# Side-chain substitutions in a nanobody against a PEGA domain-containing protein

The target was a PEGA domain-containing protein from Rhodocyclales.

Target sequence: MLSLAGAPGSAAHAAPSRAFPEDARKTTMTFASAGTVLVDDEPASLSPGAQIRNTYNRIVLPSHIRGEYKVRVKFDKHGQIHRVWILTPEEAAIPDPKR

Starting nanobody, numbered sequentially along the chain: EVQLVESGGGLVQPGGSLRLSCAASGFTISFFRMGWFRQAPGQEREFVALIRGSRGITDYSDSAKGRFTISRDNAKNTVYLQMNSLKPEDTGVYFCAAAFLGSDGMDPSNVVYWGQGTQVTVSS

Co-folded model of the target and the binder:
Amino acid sequence: MLSLAGAPGSAAHAAPSRAFPEDARKTTMTFASAGTVLVDDEPASLSPGAQIRNTYNRIVLPSHIRGEYKVRVKFDKHGQIHRVWILTPEEAAIPDPKR
Amino acid sequence: EVQLVESGGGLVQPGGSLRLSCAASGFTISFFRMGWFRQAPGQEREFVALIRGSRGITDYSDSAKGRFTISRDNAKNTVYLQMNSLKPEDTGVYFCAAAFLGSDGMDPSNVVYWGQGTQVTVSS
């Protein structure tokens, strides 16, 4: 269950809440030049069908994004990155589900 | 389809050595945090050692440091635990474990794949 909070005392726009799969784990990802991707500072690979969604839940290309982000990530059974959600600060505050 | 198979356990005298192996199938070990846990009867599984990522960074429990060495052979998709200077308190079932990268630490709740375990007994 995700919740978002807007700015206090104003009519500021808040991003719509979105649900994450229970197996989508919080971590930090870095998108670097030449297609290099790190998970918690470890080199990692994107799967052939990987999707990255920004804070507005829109798909972005890996080549169009640079820098370090708090994310939720799903790995495939081969350990490659398959789904990524770039998190707002509010989303990043929600802990991973326990079983 | 995914499988971790441990071997190399056995009975050894105090001060002896054993080398455990963990053969992985269905995934590539260098994409995971790979590790060893152990469990004595009536106890919780205890972290022993890990090796992680393509860079092969290692970490050890306090009881393992200086005596145990985790390593891997990516071509054989196999992880090893060399155990030297074994003590009776090292007795237990040793489990190979795999967790996704980006996990906070390596504790039993983060493990995605477990092996069946191999018995290590240290006694005279």

All structures and binding changes described here were computed predictions rather than measurements.

## 1. R52Y, G53S, I57L and F100L

For R52Y, G53S, I57L and F100L, the predicted binding verdict was unfavorable against the reference, initially the starting nanobody. Binder R52 had formed a salt bridge with target E42, which G53 and I57 only grazed, while F100 had rested against target F75. The variant could not be placed reliably, so its new contacts were unknown.

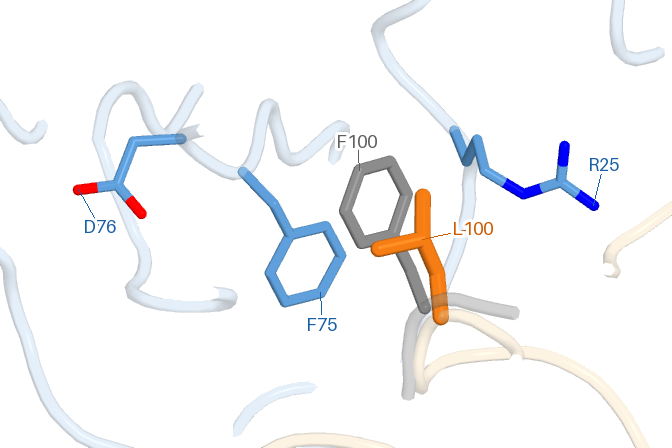
F100L near target R25, F75 and D76, with the old side chain gray, the new one orange and target residues blue. In every panel, a dashed line is a polar contact in that particular model; only those that persist from model to model count as bonds in the text.

## 2. F31D, S54G, I57D and Y113S

With F31D, S54G, I57D and Y113S, the computed change in binding was a decrease. Binder F31 had covered target G79 and Q80, whereas the other positions made glancing contacts. No dependable pose emerged. A carboxylate at binder position 57 may have been repelled by target E42.

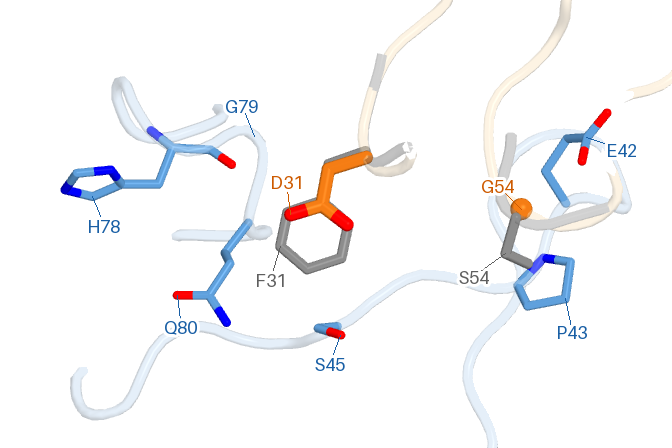
F31D and S54G, overlaid on the reference pose, near target E42, P43, S45 and H78 to Q80.

## 3. F32Y and R55K

The design with F32Y and R55K was predicted to bind less strongly than the reference. Binder F32 had lain against target H78 and G79, and R55 had bonded to the target's D41 backbone and E42 carboxylate. Although conservative, the substitutions added a hydroxyl and removed a branched hydrogen-bond donor. Either might have mattered, but the new pose was uncertain.

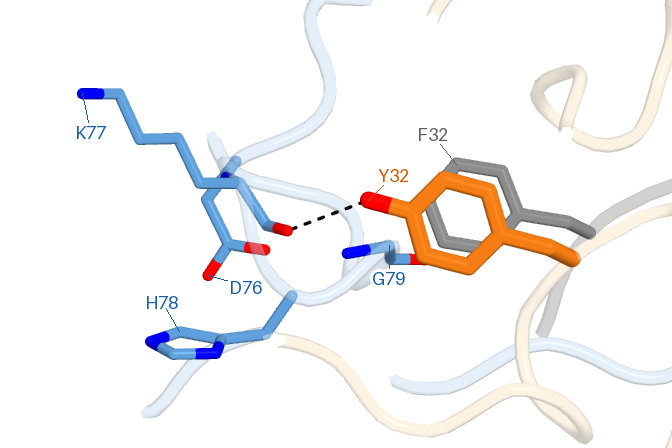
F32Y beside target D76, K77, H78 and G79.

## 4. S54I and S103A

S54I and S103A amounted to a predicted upgrade in binding. Binder S54 had only brushed target E42 and P43, but I54 packed against P43, whose nonpolar ring plausibly suited an aliphatic partner. A103 gained a faint contact with target R25, and the backbone of binder G26 gained a hydrogen bond to target H78. Neither substitution was tested alone, and both entered the new reference.

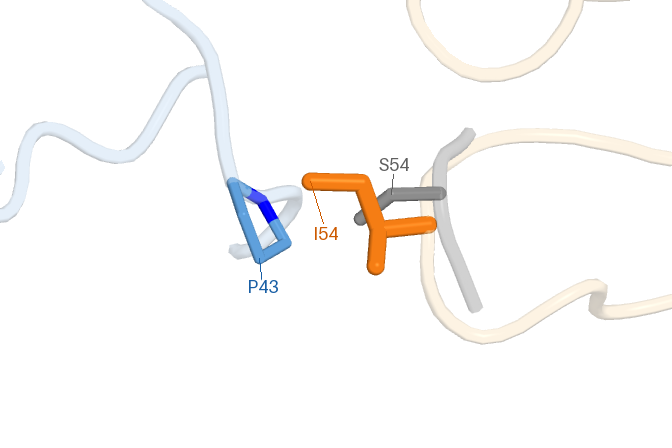
S54I beside target P43.

## 5. F32L, L101V, G102A and Y113W

For F32L, L101V, G102A and Y113W, the model estimated greatly diminished binding. Binder L101 had nestled against target V39 and F75, and Y113 had hydrogen-bonded to the target's K77 backbone. Shortening L101 and removing the F32 ring may have loosened the fit, although no reliable pose confirmed this.

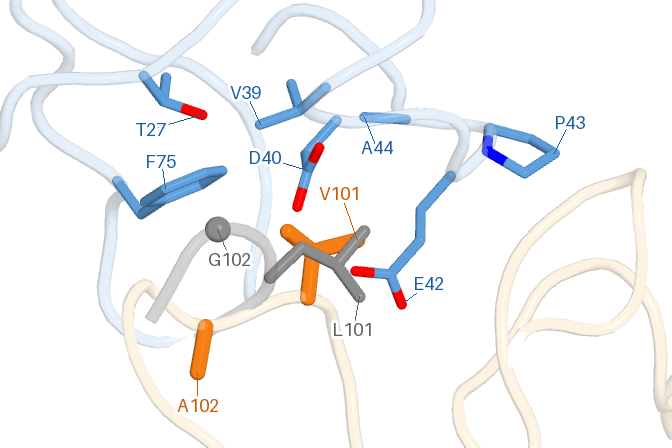
L101V and G102A near target T27, V39, D40, A44 and F75.

## 6. F27D, R55H, A103L and Y113H

On F27D, R55H, A103L and Y113H, the computed verdict was strongly unfavorable. Binder R55 and Y113 had hydrogen-bonded to the target backbone at D41 and K77, respectively. The new arrangement was unresolved, but the shorter histidines might have failed to reach those partners.

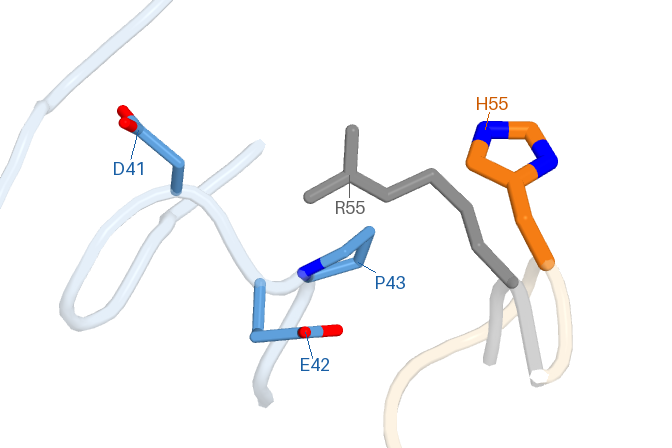
R55H, overlaid on the reference pose, near target D41, E42 and P43.

## 7. F31Y and F100Y

After F31Y and F100Y, predicted binding decreased. Binder F31 had contacted target Q80, and F100 had contacted target F75 and G79. Each ring gained only a hydroxyl, yet the complex could no longer be modelled with confidence. The earlier contacts did not explain the loss.

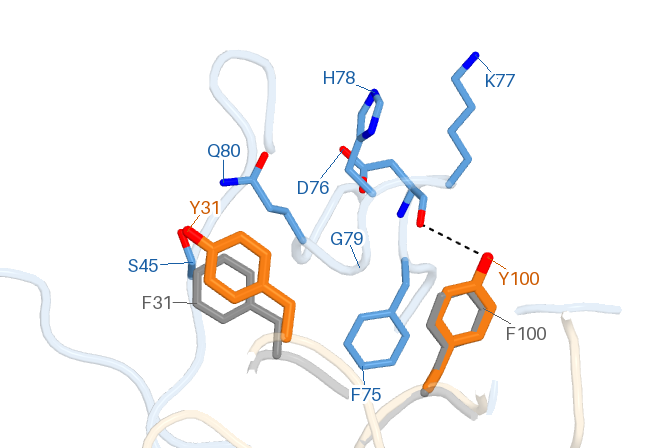
F31Y and F100Y near target S45 and F75 to Q80.

## 8. R52N and F100I

The R52N and F100I design was expected to bind far less strongly than the reference. It lacked the charge that had paired with target E42 and the ring that had met target F75 and G79. No convincing pose was found; branched isoleucine may have been a poor replacement for a flat aromatic face.

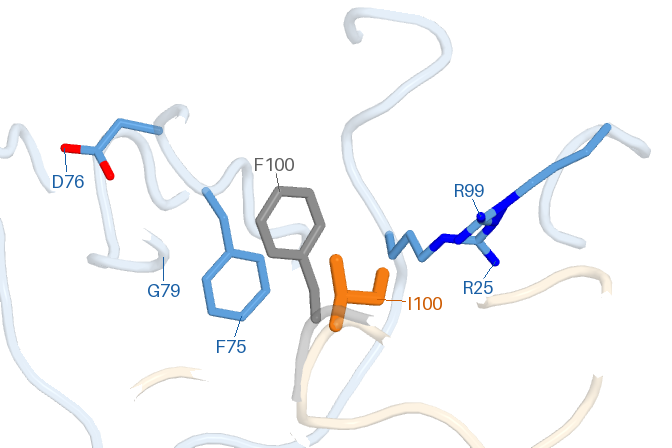
F100I near target R25, F75, D76, G79 and R99.

## 9. G26T, F31S, F100H and L101W

Together, G26T, F31S, F100H and L101W were a large downgrade in modelled binding. Binder F100 and L101 had shared target F75, a nonpolar surface that may have suited neither polar histidine nor bulky tryptophan. Threonine could also have constrained the G26 backbone, previously bonded to target H78. The pose was too uncertain to separate these effects.

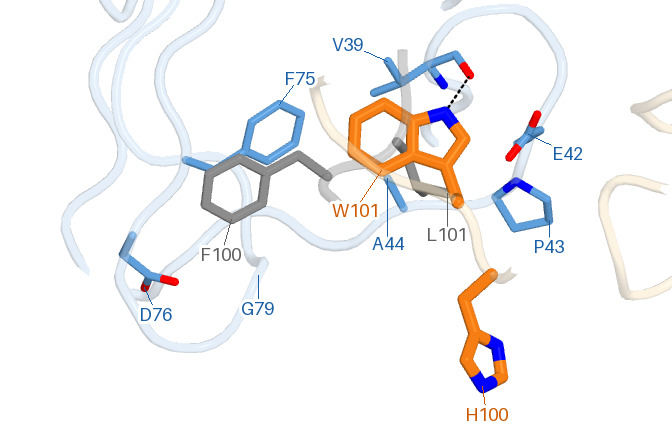
L101W and F100H near target V39, E42 to A44, F75, D76 and G79.

## 10. R52G and F100Y

R52G and F100Y were estimated to diminish binding. Glycine gave up the salt bridge to target E42, while tyrosine added a hydroxyl to the ring facing target F75 and G79. Without a trustworthy pose, the cause remained open.

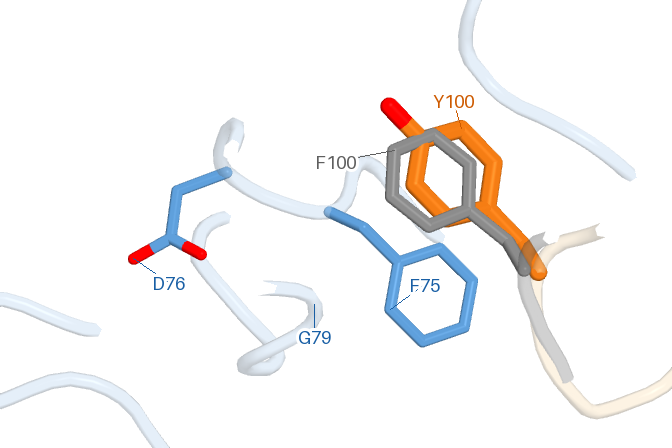
F100Y beside target F75, D76 and G79.

## 11. F31Y and I57T

For F31Y and I57T, the predicted verdict was about neutral, and the reference was retained. Binder Y31 kept the contact with target Q80 and extended it to G79, while neither residue at binder position 57 engaged the target steadily. This tolerance pointed tentatively to F100Y as the difficulty in the particular setting of design 7.

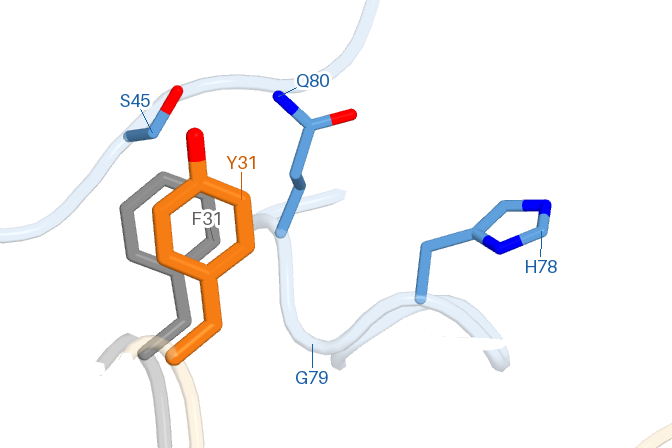
F31Y near target S45, H78, G79 and Q80.

## 12. F100Y and S109E

The computed effect of F100Y and S109E was a fall in binding. Binder F100 had leaned on target F75 and G79, and S109 had skimmed target R99. Glutamate could in principle have paired with that arginine, but no reliable structure supported such a bridge.

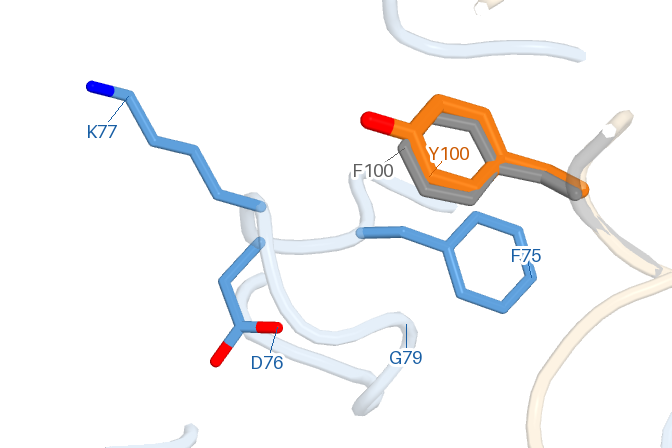
F100Y near target F75, D76, K77 and G79.

## 13. F100V and L101F

With F100V and L101F, the nanobody was predicted to bind far more weakly than the reference. The substitutions reversed the aromatic and aliphatic order of the binder residues facing target F75, and the pose became indeterminate. Both remained hydrophobic, suggesting that shape mattered as well.

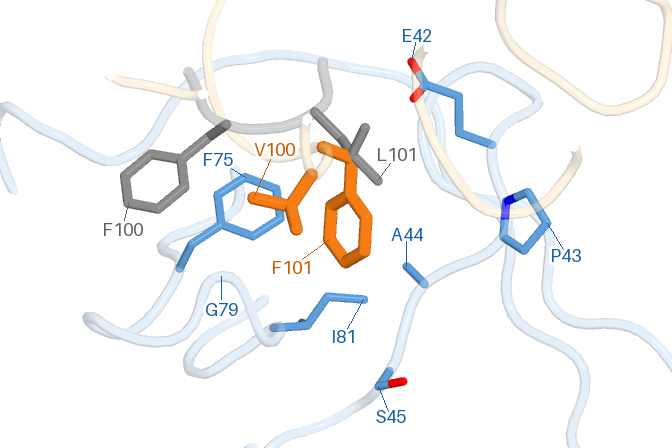
L101F and F100V near target E42 to S45, F75, G79 and I81.

## 14. F31Y, R52G, A99I and F100Y

The combination of F31Y, R52G, A99I and F100Y was an upgrade in predicted binding and became the reference. Binder Y100 preserved the packing against target F75 and G79 and added a hydrogen bond to the D76 backbone. Y31 spread from target Q80 onto S45 and G79, while G52 kept only a marginal contact with target E42.

The salt bridge from binder position 52 was therefore dispensable here. F100Y had appeared in the losing designs 7, 10 and 12, so its value seemed to depend on context. I99, the only previously untried residue, made no stable target contact; it may have helped position the loop, but no design isolated it.

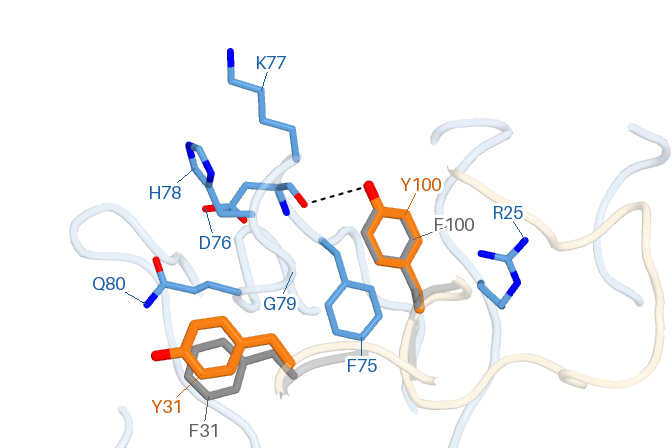
F100Y and F31Y near target R25 and F75 to Q80.

## 15. G26T, Y31Q, F32H and L101F

With G26T, Y31Q, F32H and L101F, estimated binding dropped sharply. Binder G26, Y31 and F32 had lined the target's H78 to Q80 segment, and L101 had fitted among target V39, A44 and F75. Greater polarity along that segment or crowding at binder position 101 could have contributed, but the geometry was unresolved.

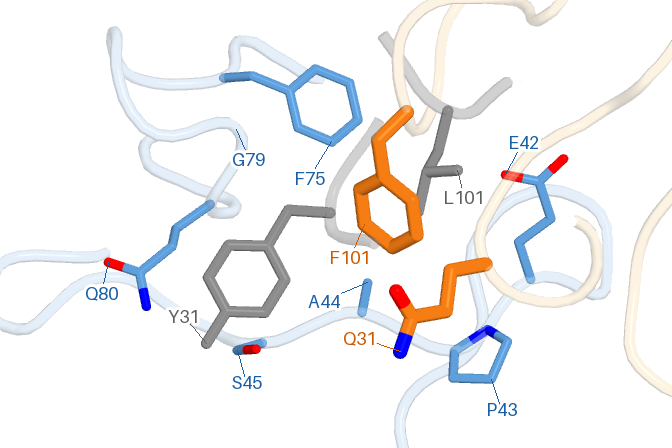
L101F and Y31Q near target E42 to S45, F75, G79 and Q80.

## 16. F32N and L101Y

The modelled verdict on F32N and L101Y was strongly unfavorable. Asparagine removed the ring covering target H78 and G79, and tyrosine put a larger, rigid group where leucine had met target V39, A44 and F75. Both plausibly spoiled the packing, though no credible pose was obtained.

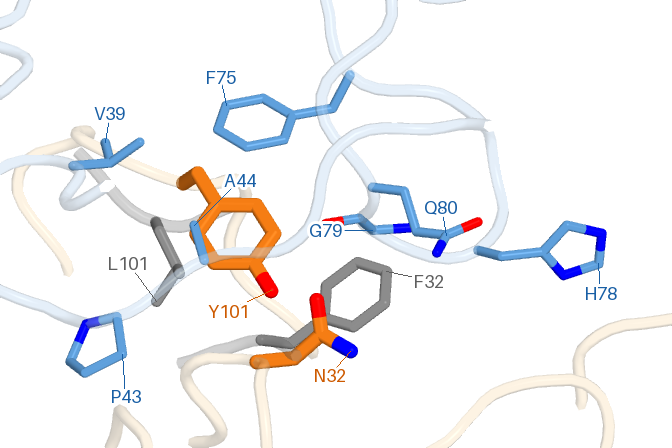
L101Y and F32N, overlaid on the reference pose, near target V39, P43, A44, F75 and H78 to Q80.

## 17. F27Y, F32L, Y100R and L101F

The design carrying F27Y, F32L, Y100R and L101F was expected to bind much less strongly than the reference. Binder F27 and F32 had packed against target H78, and Y100 and L101 against target F75. Reshaping both clusters, with a charge entering the latter, probably disrupted the fit; the new contacts could not be assigned.

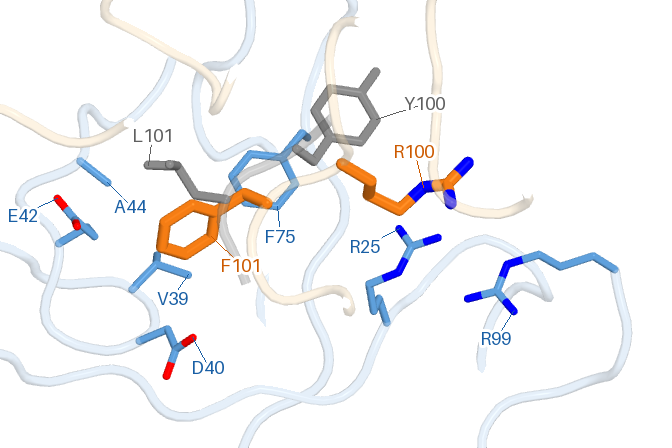
L101F and Y100R, overlaid on the reference pose, near target R25, V39, A44, F75 and R99.

## 18. Y31N and M106R

Y31N and M106R represented a predicted upgrade in binding, and both were kept. Binder N31 gave up packing against target S45 and Q80 but retained G79 and hydrogen-bonded to the H78 backbone, a plausible partner for a small amide. Binder L101 also gained contact with target E42. Position 106 had no persistent contact before or after, although an indirect contribution could not be excluded.

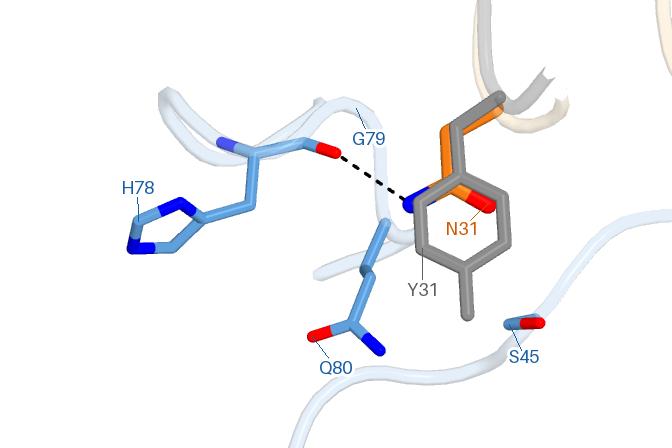
Y31N near target S45, H78, G79 and Q80.

## The resulting nanobody

Design 18 was the best overall: EVQLVESGGGLVQPGGSLRLSCAASGFTISNFRMGWFRQAPGQEREFVALIGGIRGITDYSDSAKGRFTISRDNAKNTVYLQMNSLKPEDTGVYFCAAIYLGADGRDPSNVVYWGQGTQVTVSS

Relative to the start, it carried F31N, R52G, S54I, A99I, F100Y, S103A and M106R. Its predicted binding was far better, and its interface was modelled with moderate confidence.

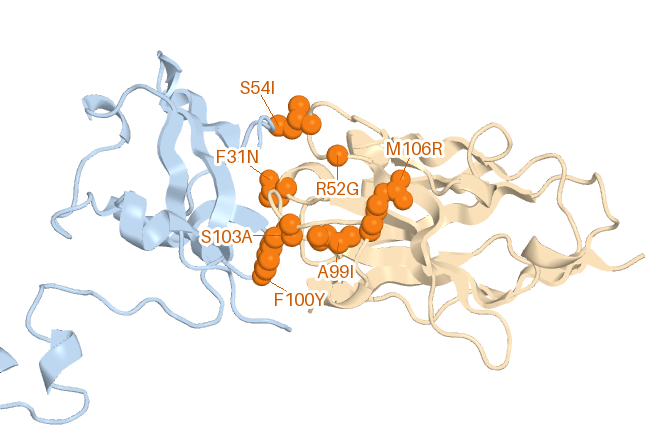
The final complex, with the target pale blue, the binder pale orange and side chains that differ from the start as orange spheres.

## What the predictions favored

The predictions favored an aromatic ring at binder position 100 and leucine at 101, both against target F75. In the final background, tyrosine at 100 also reached the target's D76 backbone. Around target H78 and G79, the favored binder residues were G26, phenylalanines at 27 and 32, and a hydrogen-bonding asparagine at 31.

Elsewhere, hydrophobic binder I54 met target P43, basic R33 paired with target D40, and R55 bonded to the target's D41 backbone. Binder S109 packed against target R99, while binder N110 and Y113 hydrogen-bonded to target R25 and the K77 backbone, respectively.

The predictions argued against replacing binder F32 or L101, placing aliphatic residues, histidine or arginine at 100, and disturbing G26, F27, R55 or Y113. Because substitutions always came in groups, these preferences described combinations more securely than individual residues.